# A nanobody against an MmcQ/YjbR family protein

The starting design is a nanobody set against an MmcQ/YjbR family DNA-binding protein from Weiservirinae. All structures and binding outcomes here come from computation, and none from measurement.

Target: MSSFTANDRVAQTILDQIGVPTLMRLGAHKVTRYLDAVTFNVKLAMPGQSRGRIMLAKVTLTPADTYNVSIGYLQRKTLDWVSLTDAEGVYVDSMVEIFRRHAKLA

Starting nanobody: QVQLVESGGGLAQAGGSLRLSCAASGRTSSIIVMAWFRQPPGKEREFVAAGFWSFDSTYYADSVKGRFTISRDNAKNTVYLQMNSLKPEDTAVYYCAATEKLRGLKRVNFKYWGQGTQVTVSS

Folding the sequences together gives this model.
């Protein structure tokens, strides 16, 4: 009767690495934990725009012990994904800096 | 690496309700979007509803907004489409779809597909 993963060590480690101060400045909320990933909402603006919007962030730990970071939103009229960030295969320092950089602009 | 199986289709009267299920198995933690599409008779497959992993972010086609609700169970491996206030124009084969990459919610953006379940709404 094992059907689901209860272990969220990877997700919690990622959140700890980004850090509460950074997550708070981003307005992080609606956190969901997966075996190898974490997702959450943030409020950020696209380059060249002053108005922020709610975006979806996902950080995944890969089998190569690197991170994939996806941040963006769905454009409702076109159903296209508008990407703010799409980083693949980065190490922890780069993953954290992505969020710290965005938090400085928030 | 991901398998999707729909169930719950059938015959309904106009104004009635049906609940579709999509069971996902395999490497499901890589999935970032689960969606429902439908193909009405003689028409192209069209978007119905989508949910991101959290399902706090959900999206609906205008034709179903307010009548259909996409949700998941606590386990995150089964996605539902609750269809209320059914109309004859909801008659279609309904497909569950999933993707590992965020590029959009169009048919071309989804990697994994179920076999489909028939929904027929009589007037």

Numbering runs sequentially along each chain and follows no antibody scheme. Residues are the nanobody's unless marked as the target's.

CDR2 lies across the target's strands, with Trp53 against target Tyr34, Thr39, Leu56 and Lys58, and Phe52 against target Leu56 and Trp81. In CDR3, Arg103 and Leu105 form backbone hydrogen bonds with target Trp81 and Leu79, while Lys101 and Lys106 make salt bridges to target Glu88 and Asp80. CDR1 rests Ile32 on target Lys58. Each step mutates the working design, the best so far, and is compared with it.

## CDR3 and the neighboring loops

The first step, p.Leu102Phe + p.Gly104Arg, is predicted to reduce binding. Leu102 sits against target Trp81, and Gly104 grazes target residues 79–81. The variant has no reliable pose, so crowding by the larger side chains is only a guess.

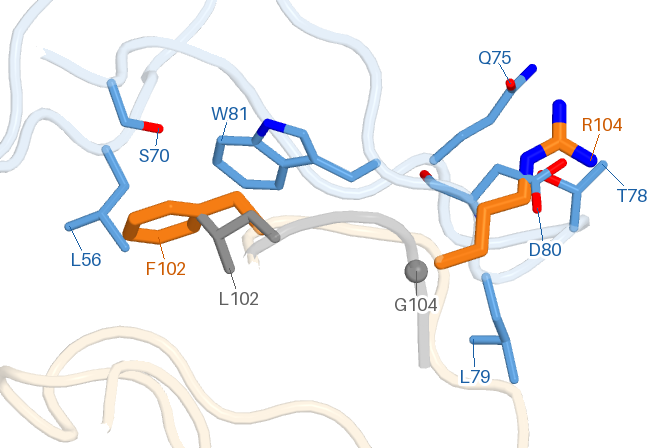
Mutations p.Leu102Phe + p.Gly104Arg, laid onto the earlier pose near target Leu79, Asp80 and Trp81, with old side chains gray, new ones orange and target residues blue. Dashes in these pictures mark polar contacts in a single prediction; only those that persist from model to model count as bonds in the text.

A note on p.Leu102Arg + p.Lys106Leu: it weakens predicted affinity. It puts a charge at the hydrophobic contact with target Trp81 and removes the charge that pairs with target Asp80. Either could matter, but the model settles on no clear placement.

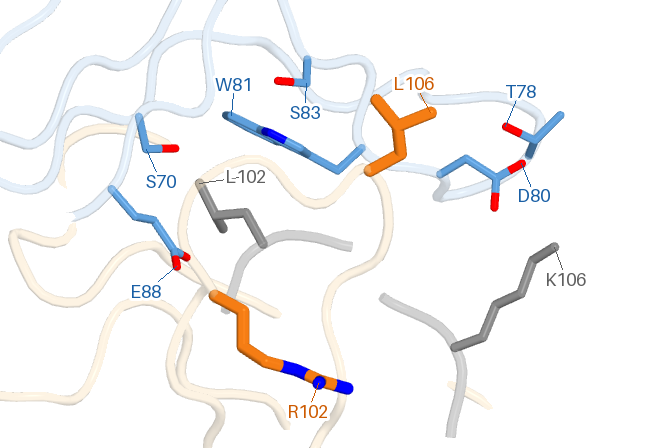
Mutations p.Leu102Arg + p.Lys106Leu, laid onto the earlier pose near target Asp80 and Trp81.

If the binder acquires p.Ser29His + p.Leu105Glu, the complex is expected to be less stable. Ser29 hardly reaches the target, whereas Leu105 nestles against target Leu74 and Leu79. The new pose is uncertain, though a carboxylate probably suits those leucines poorly.

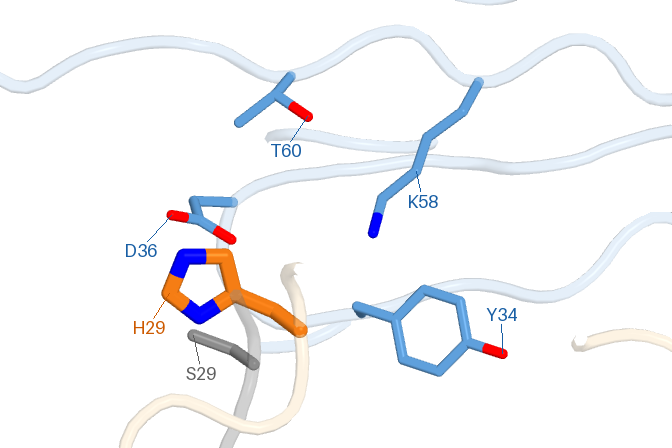
Mutation p.Ser29His near target Tyr34, Asp36 and Lys58.

The modelled effect of p.Asp56Lys + p.Leu102Phe is to reduce binding, again without a dependable pose. Asp56 lies against target Lys30, so lysine could bring repulsion. Phe102 now features in two weaker variants, but never alone.

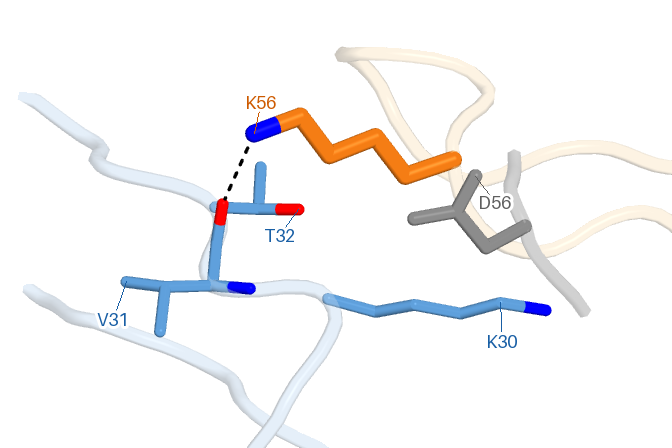
Mutation p.Asp56Lys near target Lys30 and Thr32.

With p.Ser54Asp + p.Leu105Asp, predicted affinity falls. Ser54 only skims target Tyr34 and Thr39, and Leu105 again gives way to an acid. No trustworthy pose emerges, but losing the contact with the target's leucines is a plausible cost.

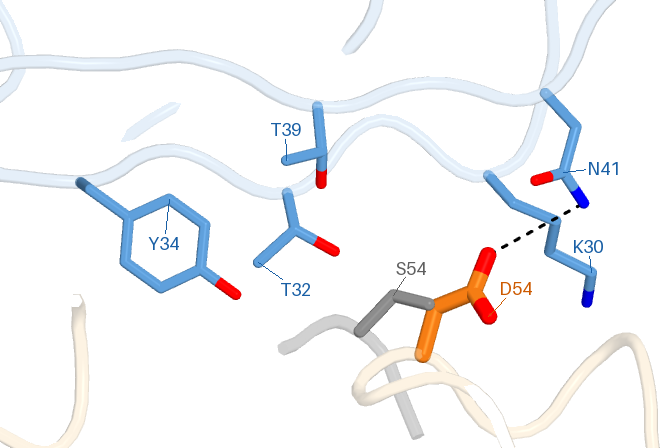
Mutation p.Ser54Asp near target Thr32, Tyr34 and Thr39.

## Around target Tyr34 and Lys58

Given p.Ser30Asn + p.Phe52His, the complex is expected to be far more stable. Ser30 only brushes target Lys58, but Asn30 hydrogen-bonds to the backbone of target Leu35 and Asp36 and to the Asp36 side chain. His52 gives up most of the packing Phe52 provides.

The pose also shifts: Ile32 moves from target Lys58 to Tyr34, and Ser54 gains hydrogen bonds to target Tyr34 and Thr39 as Trp53 loses its backbone bond to Tyr34. The new polar network probably explains the gain, though the two mutations cannot be separated. Both enter the working design.

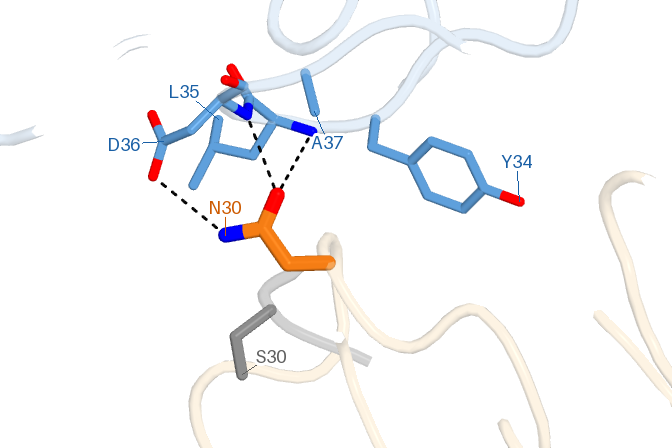
Mutation p.Ser30Asn beside target Tyr34, Leu35 and Asp36.

The p.Ile32Trp + p.Ser54Phe variant is predicted to reduce binding sharply and cannot be placed with confidence. Both positions now touch target Tyr34. Two large rings may not fit there, and phenylalanine lacks the hydroxyl that Ser54 uses for hydrogen bonding.

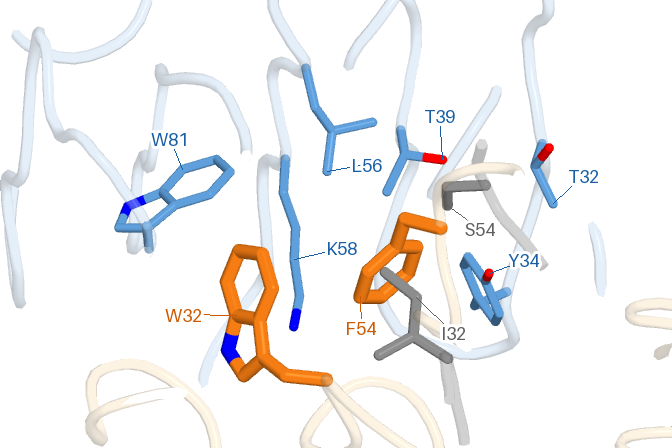
Mutations p.Ile32Trp + p.Ser54Phe near target Tyr34, Thr39 and Leu56.

Next, p.Lys101Asp + p.Arg103Gly improves predicted affinity. In the shifted pose, position 101 only grazes target Lys58 and position 103 only grazes target Leu74 and Trp81, before and after mutation. Contacts therefore do not explain the gain, though less positive charge near target Lys58 may help. Both mutations are kept.

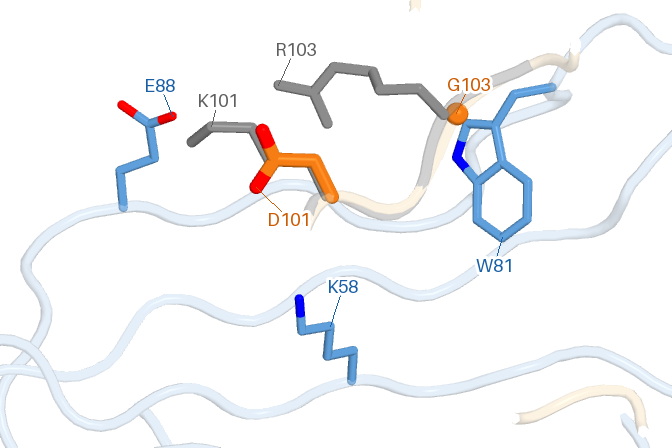
Mutations p.Lys101Asp + p.Arg103Gly near target Lys58, Trp81 and Glu88.

If the binder takes on p.Ser54Arg + p.Lys106Arg, the modelled complex is far less stable. Arg106 preserves the salt bridge to target Asp80. Arg54 keeps a hydrogen bond to target Tyr34 and reaches target Thr32 and Asn41, but loses the Thr39 bond, making it the likelier cause.

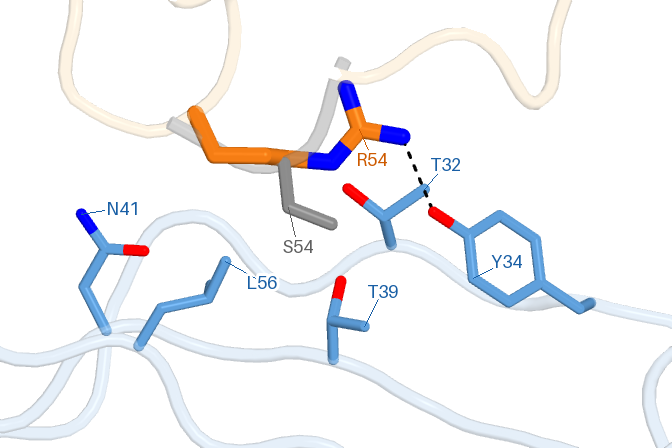
Mutation p.Ser54Arg among target Thr32, Tyr34, Thr39 and Asn41.

The computed effect of p.Ser54Glu + p.Gly103Lys is a large drop in binding. Glu54 also bonds to target Tyr34 but not Thr39, while Lys103 remains peripheral. Asn30 loses its bonds to the backbone of target Leu35 and Asp36, suggesting that a long side chain at 54 can unsettle CDR1.

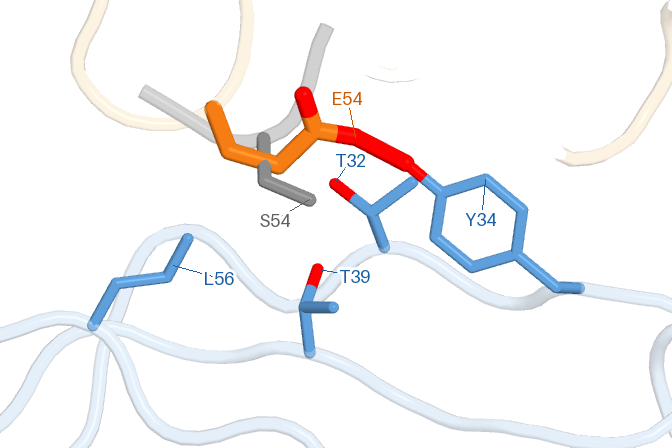
Mutation p.Ser54Glu near target Tyr34, Thr39 and Leu56.

## The hydrophobic patch and its rim

For p.Ile31Val + p.Leu105Tyr, predicted affinity is much weaker. Position 31 stays marginal, and Tyr105 retains leucine's contacts with target Leu74 and Leu79. However, Ser54 loses its packing against target Leu56, and Phe55 against target Trp81. The larger ring may be displacing CDR2.

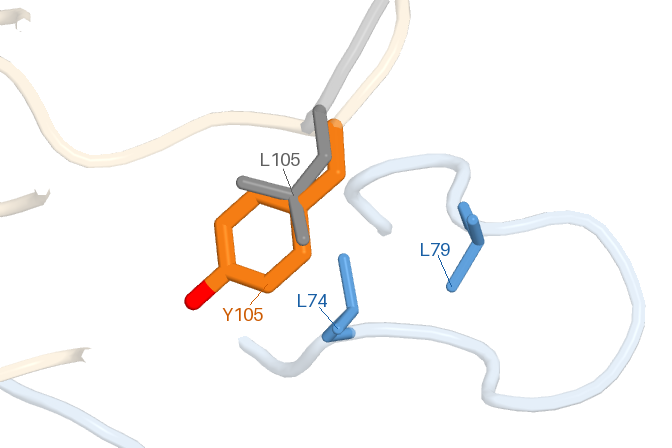
Mutation p.Leu105Tyr against target Leu74 and Leu79.

With p.Phe55Leu + p.Leu102Ile, the complex is expected to be more stable. Leu55 still touches target Leu56 and Leu74 but gives up Trp81. Ile102 meets the same target residues as leucine: Leu56, Lys58, Ser70 and Trp81. With no new contact, better shape fit is only an inference. The working design takes both.

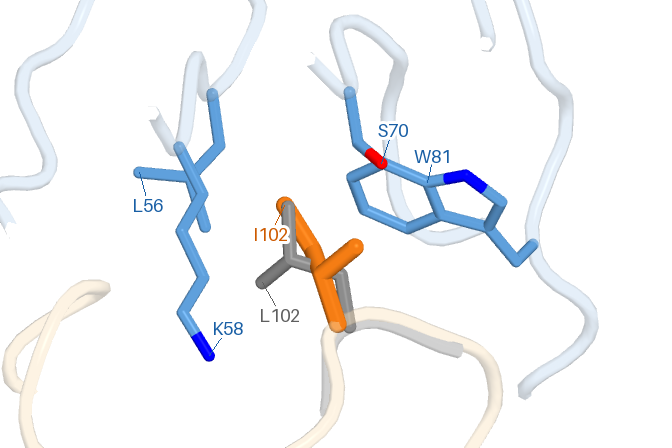
Mutation p.Leu102Ile among target Leu56, Lys58, Ser70 and Trp81.

The p.Glu100Ile + p.Lys106Ile variant greatly reduces modelled binding and leaves no reliable pose. Glu100 makes a backbone hydrogen bond with target Lys58, while Lys106 bonds to the backbone of target Thr78 and pairs with Asp80. Isoleucine can replace neither charge, which probably matters along this polar rim.

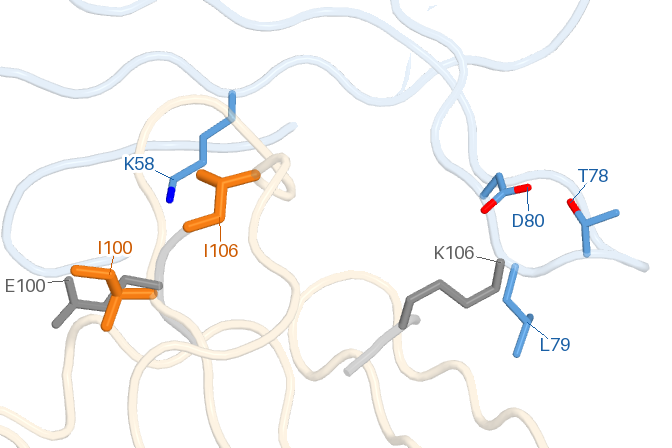
Mutations p.Glu100Ile + p.Lys106Ile, laid onto the earlier pose near target Lys58, Thr78 and Asp80.

## Target residues 34–39 and the flank of Trp81

Introducing p.Ile32Tyr + p.Gly103Asn weakens predicted affinity greatly. Tyr32 extends from target Tyr34 to Thr39 and Lys58, Asn103 touches target Trp81, and Thr58 and Tyr59 reach target Arg76. Yet Ser29 loses its backbone bond to target Leu35, and Asn30 its bond to the Asp36 backbone. The added packing apparently cannot make up for them.

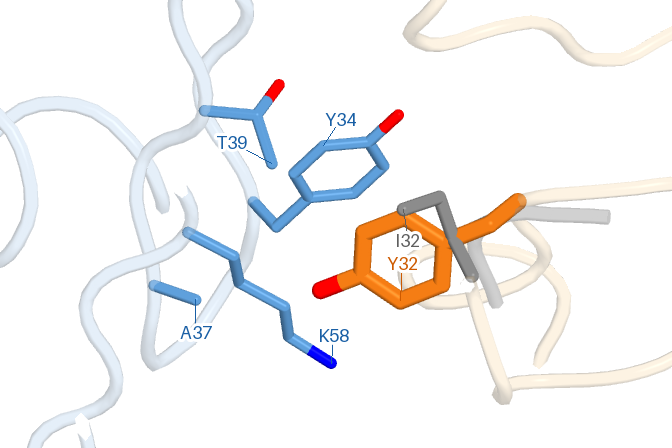
Mutation p.Ile32Tyr near target Tyr34, Thr39 and Lys58.

If the binder carries p.Ser54Gly + p.Gly103Ser, the complex is expected to be less stable. Gly54 keeps the backbone bond to target Tyr34 but loses serine's side-chain bonds and packing. Ser103 barely makes contact, and Tyr59 trades target Leu79 for Arg76. Smallness alone seems insufficient at 54.

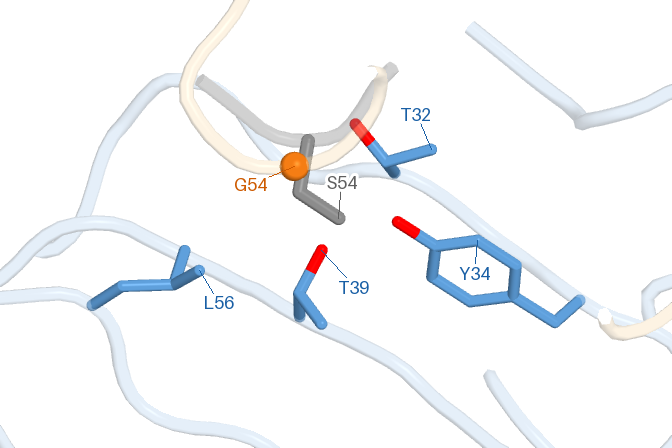
Mutation p.Ser54Gly near target Tyr34, Thr39 and Leu56.

The predicted effect of p.Asn30Met + p.Gly103Leu is to reduce binding. Met30 lies along target Tyr34, Leu35 and Asp36 but makes none of asparagine's hydrogen bonds. Leu103 gains contact with target Trp81, and Ile32 with target Lys58. Again, packing appears a poor substitute for polar bonds to this loop.

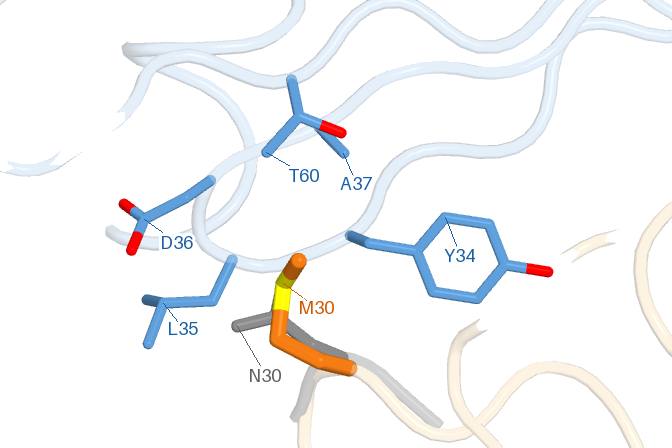
Mutation p.Asn30Met beside target Tyr34, Leu35 and Asp36.

With p.Ser29Val + p.Asn30Ile, predicted affinity is far weaker. Both new side chains touch target Leu35, but the hydrogen bonds from both positions disappear. Lys106 also loses its bond to target Thr78, while Thr58 and Tyr59 reach target Arg76. The branched side chains probably disrupt the pairing of the two loops.

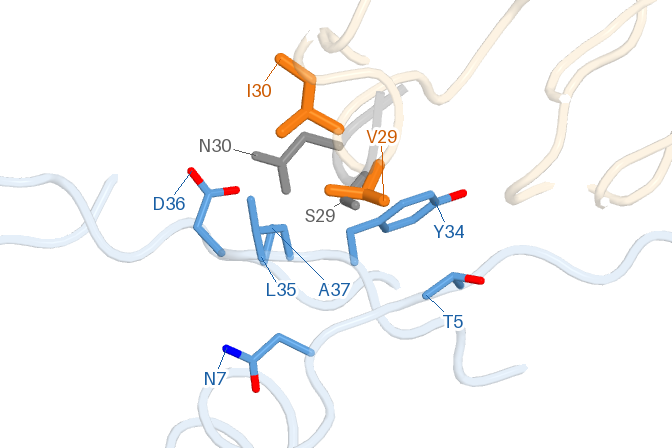
Mutations p.Ser29Val + p.Asn30Ile near target Tyr34, Leu35 and Asp36.

## What the target wants

The best design carries p.Ser30Asn + p.Phe52His + p.Phe55Leu + p.Lys101Asp + p.Leu102Ile + p.Arg103Gly. It is predicted to bind far better than the start, and its interface is modelled with confidence.

Final nanobody: QVQLVESGGGLAQAGGSLRLSCAASGRTSNIIVMAWFRQPPGKEREFVAAGHWSLDSTYYADSVKGRFTISRDNAKNTVYLQMNSLKPEDTAVYYCAATEDIGGLKRVNFKYWGQGTQVTVSS

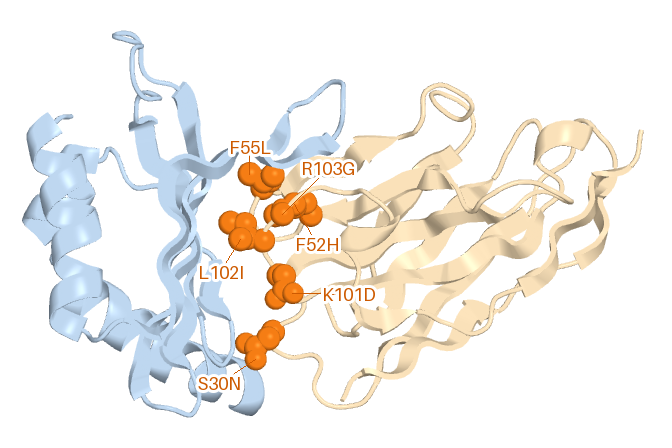
The final complex, with the target pale blue, the binder pale orange and side chains that differ from the start as orange spheres.

The predictions favor compact polar residues along target residues 34–39: Ser29 and Asn30 bonding to the Leu35–Asp36 loop, and Ser54 bridging Tyr34 and Thr39. They favor medium-sized aliphatic side chains on the hydrophobic surfaces: Ile32 on target Tyr34, Leu55 and Ile102 around target Leu56, and Leu105 on target Leu74 and Leu79, supported by Phe47 and Tyr59. At the rim, they favor Lys106 facing target Asp80, Glu100 by target Lys58, and glycine at 103.

Every step pairs two mutations, so preferences at single positions remain inferences. The predictions argue against aromatic rings at 32, 102 and 105, charges at 102 and 105, hydrophobic residues at 30 and 106, and replacing Ser54.